User: A tryptophan sits in a loop at this site on a DUF2591 domain-containing protein from Bradyrhizobium. How does a 64-residue minibinder engage it and its surroundings?

Target: MVDAMNNETLFNCYTHNAEPEWSGFTALEIGGCIDEGDITHGGVPDNLAQFWTVYGRCTWGGVEAISDCDTRVLAVAVAAELGRRSNLPVRNE

Starting binder: PSLLEILQRILYEKGFDALVKYLKELEKSPGIGVVEVDPFKYYVTVIVYDKNGNMLRRMYLEKQ

Structure prediction before any mutation:
């Protein structure tokens, strides 16, 4: 891997690719997504997914998208790096 | 509490209509342009955009 991943790769779901506040999350998760026009659907099986998103999971059950990745391999790598920075477990991977 | 936690609690405790009302007030906040909310069978998608149409946050709230 060439050096550390850049902020666009790690945080592209945020304006300015800013690192989020990690204290609101209890875990990181990866999920497949489909983009149907103006709407992005999450929770899609890998064989149907067009891209993969790394999410932050909150205690109350919801998730927030942190990074959209073109491949599952990239999403796994991103989730691992974010887990290292945040000290959060990566679940379902 | 984070925005995600706030929205998830509103959806669970008060329901979808209350969530929409809260998000309409959120649209008045400085730096926020549009808040898109879409209900689906198993979750509610919330996307916050700035005034230029750039995504600020994308969240998926679980339904009870």
């Amino acid at each position: 891997m060439v050096d550390a991943m850049n902020n666009e790769t790690l945080f592209n779901c945020y304006t300015h690719n800013a690192e989020p506040e990690w204290s609101g999350f209890t875990a990181l998760e990866i999920g497949g997504c489909i983009d149907e026009g103006d709407i992005t659907h999450g929770g899609v099986p890998d064989n149907l997914a067009q891209f993969w998103t790394v999410y932050g999971r909150c205690t109350w059950g919801g998730v927030e998208a942190i990074s959209d990745c073109d491949t599952r391999v990239l999403a796994v790598a991103v989730a691992a790096e974010l887990g290292r920075r945040s000290n959060l477990p990566v679940r379902n991977e | 509490p984070s925005l995600l936690e706030i929205l998830q609690r509103i959806l669970y405790e008060k329901g979808f209509d209350a969530l929409v009302k809260y998000l309409k007030e959120l649209e008045k906040s400085p730096g926020i342009g549009v808040v898109e909310v879409d209900p689906f069978k198993y979750y509610v998608t919330v996307i916050v955009y700035d005034k230029n149409g750039n995504m600020l946050r994308r969240m998926y709230l679980e339904k009870q």

Advisor: All structures and binding effects here come from computation, not experiment. The binder's first helix rests E5, Q8 and R9 against that tryptophan, target W60, while binder L4 meets target C58, G62, V63 and E64. On the binder's third strand, R58 and Y60 form backbone hydrogen bonds with target A65 and V63. Binder R57, R58 and E62 make salt bridges with target E64, D68 and R57, respectively.

User: What does the binder substitution P1->M do?

Advisor: Computed binding goes up, making this candidate the current lead. Neither residue at this loop position keeps hold of the target, and binder L56 eases away from target T15, so the contacts do not explain the gain.

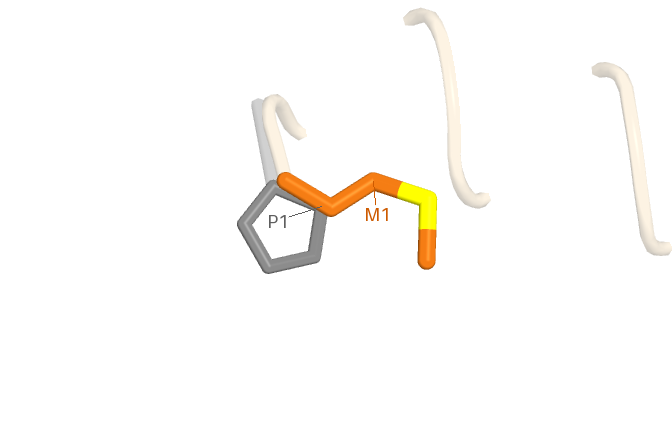
P1->M, with no target residue near enough to draw; close-ups show old side chains gray, new ones orange and target residues blue. Dashes in these pictures mark polar contacts in a single prediction; the text goes by what most predictions agree on, which may be fewer bonds.

User: What about L4->V/G33->S?

Advisor: Computed binding goes down sharply. In the first helix, valine still reaches target C58 but loses G62 and V63. Position 33, in the first strand, has no lasting target contact either way. The shorter side chain at 4 is the suspect, though this pair cannot separate the two effects.

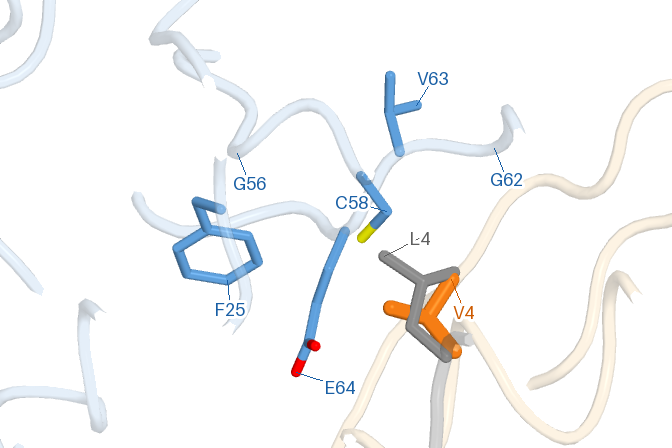
L4->V among target F25, C58, G62, V63 and E64.

User: And M55->P?

Advisor: Computed binding holds about level, and the current lead stays. The loop backbone at binder M55 hydrogen-bonds with target T15, whereas proline, which lacks an amide hydrogen, only grazes target C13 and T15. Those bonds appear dispensable.

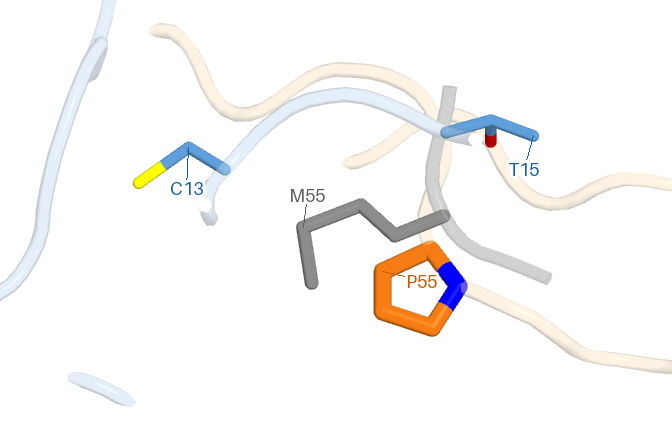
M55->P beside target C13 and T15.

User: How does P39->D fare?

Advisor: It leaves computed binding essentially unchanged and is not kept. Neither proline nor aspartate at this first-strand position consistently touches the target, which fits the result.

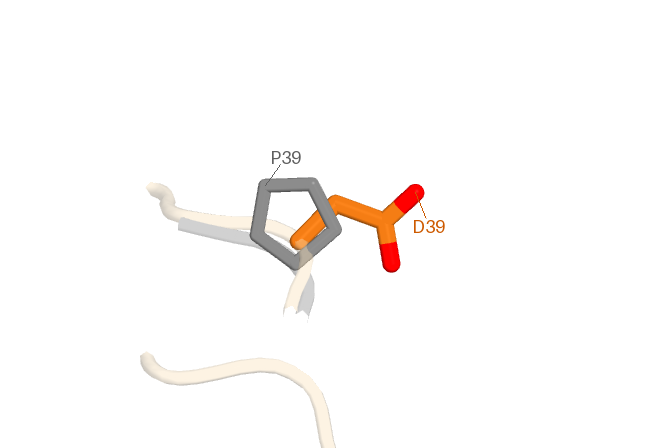
P39->D, with no target residue close enough to show.

User: What happens with L56->I?

Advisor: Computed binding goes down. Both side chains at this third-strand position only brush target C13, Y14 and T15, while binder N54 loses its contact with T15. Isoleucine branches next to the backbone and may fit the local structure less well, but the contacts give no clear cause.

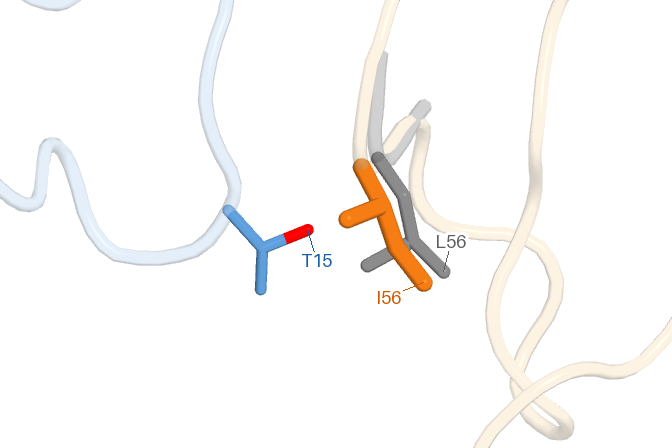
L56->I near target T15.

User: And R58->P?

Advisor: Computed binding goes down steeply, and the candidate cannot be reliably placed on the target. Binder R58 lies against target A65, hydrogen-bonds to its backbone and pairs with target D68. Proline offers neither a positive charge nor a backbone hydrogen-bond donor, so it plausibly disrupts both the salt bridge and the strand pairing.

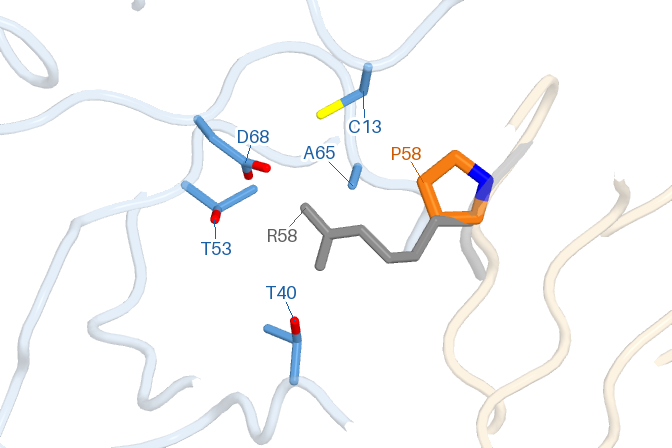
R58->P laid onto the current lead's pose, with target C13, T40, T53, A65 and D68.

User: What comes of D50->E/M55->L?

Advisor: This pair sends computed binding down. Binder E50, in the second strand, presses on target T15, which aspartate only skimmed. Binder L55 keeps the backbone bonds to T15 and adds contact with target C13, while binder N54 lets go of T15. The added contacts bring no net benefit, and neither substitution can be singled out.

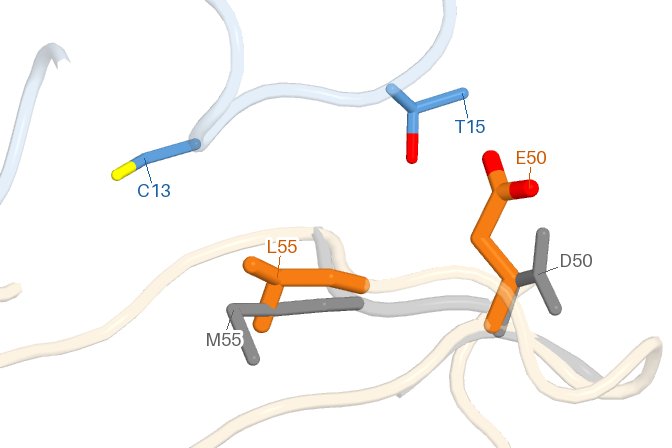
D50->E/M55->L beside target C13 and T15.

User: What does L4->V do alone?

Advisor: Computed binding goes far down. Valine again retains target C58 and loses G62 and V63, so the earlier pair did not need G33->S to suffer. Both side chains are hydrophobic, which suggests that leucine's extra reach is what suits this patch.

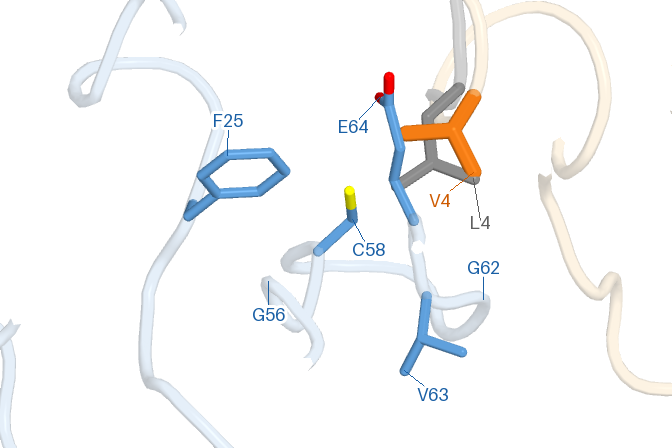
L4->V with target F25, G56, C58, G62, V63 and E64.

User: How about R58->Y/M59->N?

Advisor: Computed binding goes down heavily, with no dependable model of the complex. In the current lead, these third-strand residues contact target A65, D68 and E64. Tyrosine cannot replace arginine's salt bridge, and asparagine is shorter and more polar than the methionine lying against E64. Either or both could be responsible.

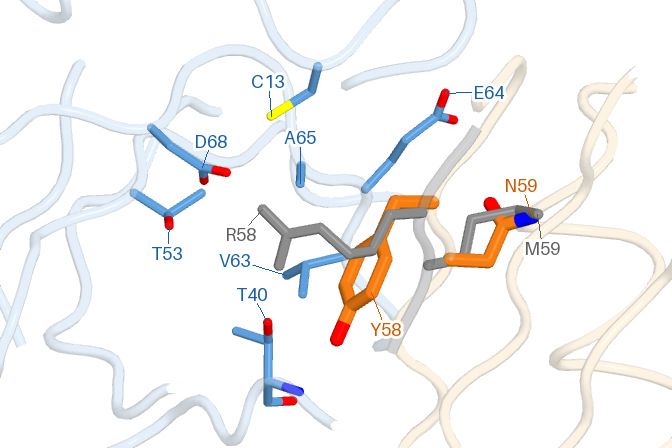
R58->Y/M59->N overlaid on the current lead's pose, near target V63, E64, A65 and D68.

User: And E5->D?

Advisor: Here computed binding goes down. Glutamate in the binder's first helix touches target W60, and aspartate touches both W60 and C58, so lost contact is not the explanation. The charge is the same, but aspartate's weaker preference for helices may matter.

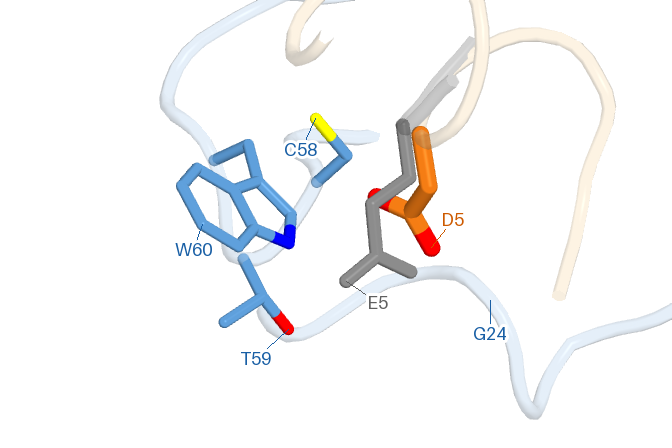
E5->D near target G24, C58, T59 and W60.

User: What does L56->S do?

Advisor: Computed binding goes up, and this candidate becomes the current lead, retaining P1->M. Serine, like leucine, only grazes target C13, Y14 and T15. Elsewhere, binder L4 gains contact with target F25 and binder R57 with target Y14, while target T15 loses its contact with binder N54 and its backbone pairing with binder M55. A small polar residue may let the interface settle in a way that bulky leucine and isoleucine do not.

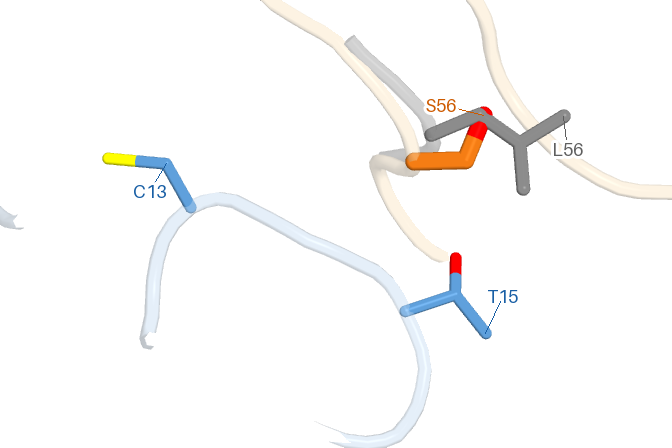
L56->S beside target C13 and T15.

User: What about R58->F/M59->K?

Advisor: Computed binding goes down by a wide margin, and the binder's placement becomes uncertain. Phenylalanine cannot form the salt bridge to target D68, and lysine replaces the methionine resting on target E64. Their effects are not separable, but a positive charge one position along does not seem to stand in for binder R58.

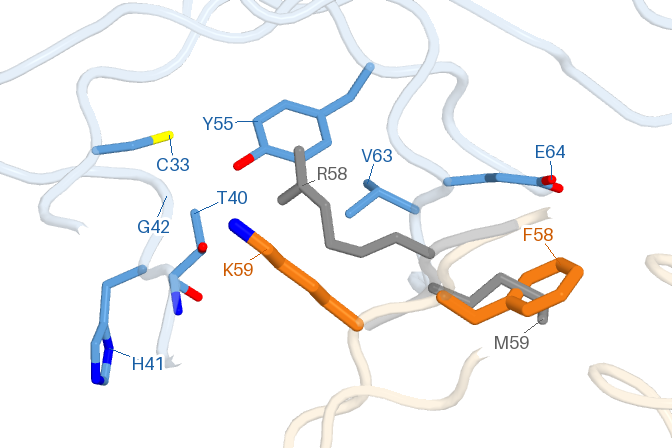
R58->F/M59->K laid onto the current lead's pose, near target T40, H41, Y55, V63 and E64.

User: How does L4->E fare?

Advisor: It takes computed binding sharply down. Leucine nestles against target F25, C58, G62, V63 and E64, whereas glutamate touches target W60 and lies near the negative charge of E64. The binder shifts, gaining contacts around target H41 and V44, but its E5 leaves target C58, its R9 leaves W60, and its Q8 loses a hydrogen bond to G62. Charge repulsion and lost hydrophobic packing probably displace the helix.

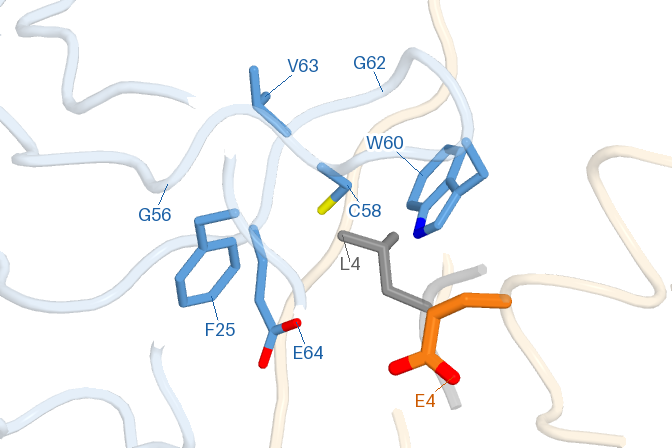
L4->E among target F25, C58, W60, V63 and E64.

User: And binder D38->E?

Advisor: Computed binding stays much the same, so the current lead stands. Neither acidic side chain at this first-strand position holds a target contact, and the extra length seems to add nothing.

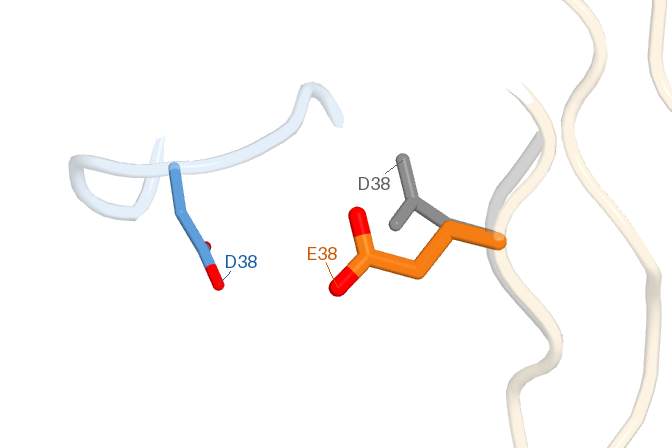
Binder D38->E near the target's own D38.

User: What happens with binder R57->L?

Advisor: Computed binding goes down a long way. Leucine preserves this third-strand position's contact with target Y14 but gives up the salt bridge to E64, and binder L4 loses target F25. New contacts from binder E5, Q8 and S56 to target W60, G61 and T15 do not compensate. Arginine's charge therefore looks important.

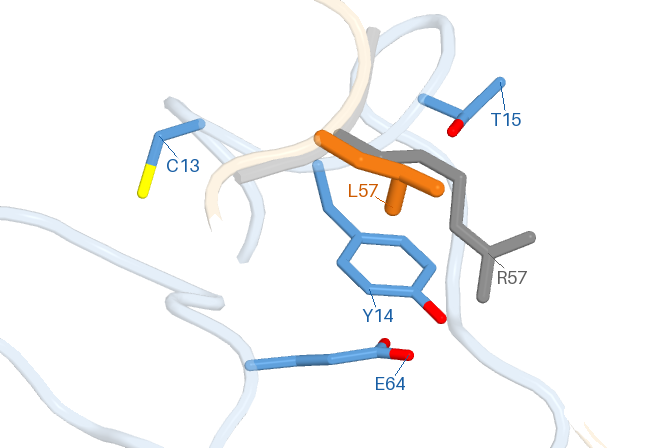
R57->L beside target C13, Y14, T15 and E64.

User: What about R9->I/M55->P?

Advisor: Computed binding goes up, and both substitutions enter the current lead. In the first helix, isoleucine lies against target W60, as arginine did. In the loop, methionine was only skimming target C13 and T15, and proline skims just T15. A hydrophobic partner may suit the tryptophan ring, and M55->P alone made little difference earlier. That was before L56->S, however, so the credit remains unassigned.

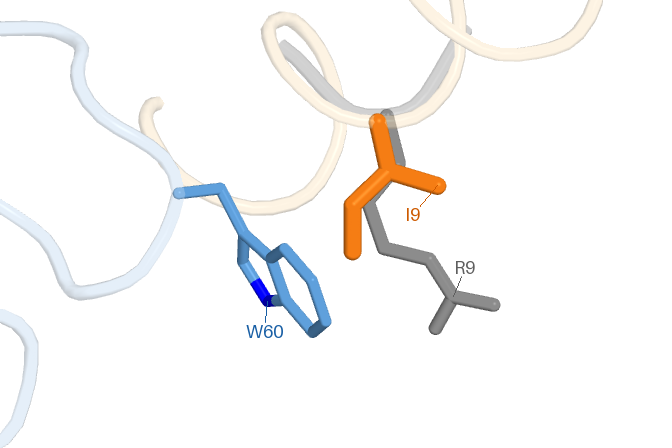
R9->I against target W60.

User: Which design is best overall?

Advisor: The one carrying P1->M/R9->I/M55->P/L56->S. Its computed binding is far above that of the start, and its interface is predicted with confidence.

Final binder: MSLLEILQIILYEKGFDALVKYLKELEKSPGIGVVEVDPFKYYVTVIVYDKNGNPSRRMYLEKQ

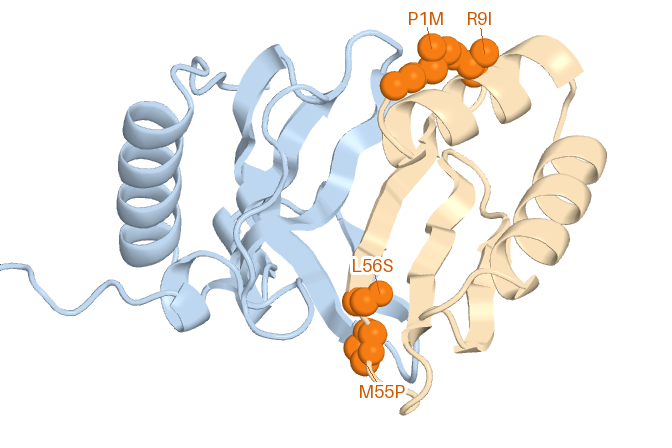
The whole final complex, with the target pale blue, the binder pale orange and side chains that differ from the start as orange spheres.

User: What does this target want from a binder?

Advisor: The predictions favor a helix against the target's W60 region and a strand paired with its V63 and A65. On the binder helix, they favor leucine at 4, reaching target F25, C58, G62 and V63, and glutamate over aspartate at 5. Binder Q8 and I9 rest on W60, while Q8 and Y12 hydrogen-bond to the target backbone.

On the binder strand, they favor arginines at 57 and 58, facing target E64 and D68, and small, polar serine over leucine or isoleucine at 56. Binder M59, Y60 and E62 extend this contact, and F40 and Y43 meet target H41, though none of these is varied alone.

The changes to avoid are shortening binder L4 or making it acidic, removing either strand arginine, and putting proline in the paired stretch. Extra contact around target T15 shows no predicted benefit.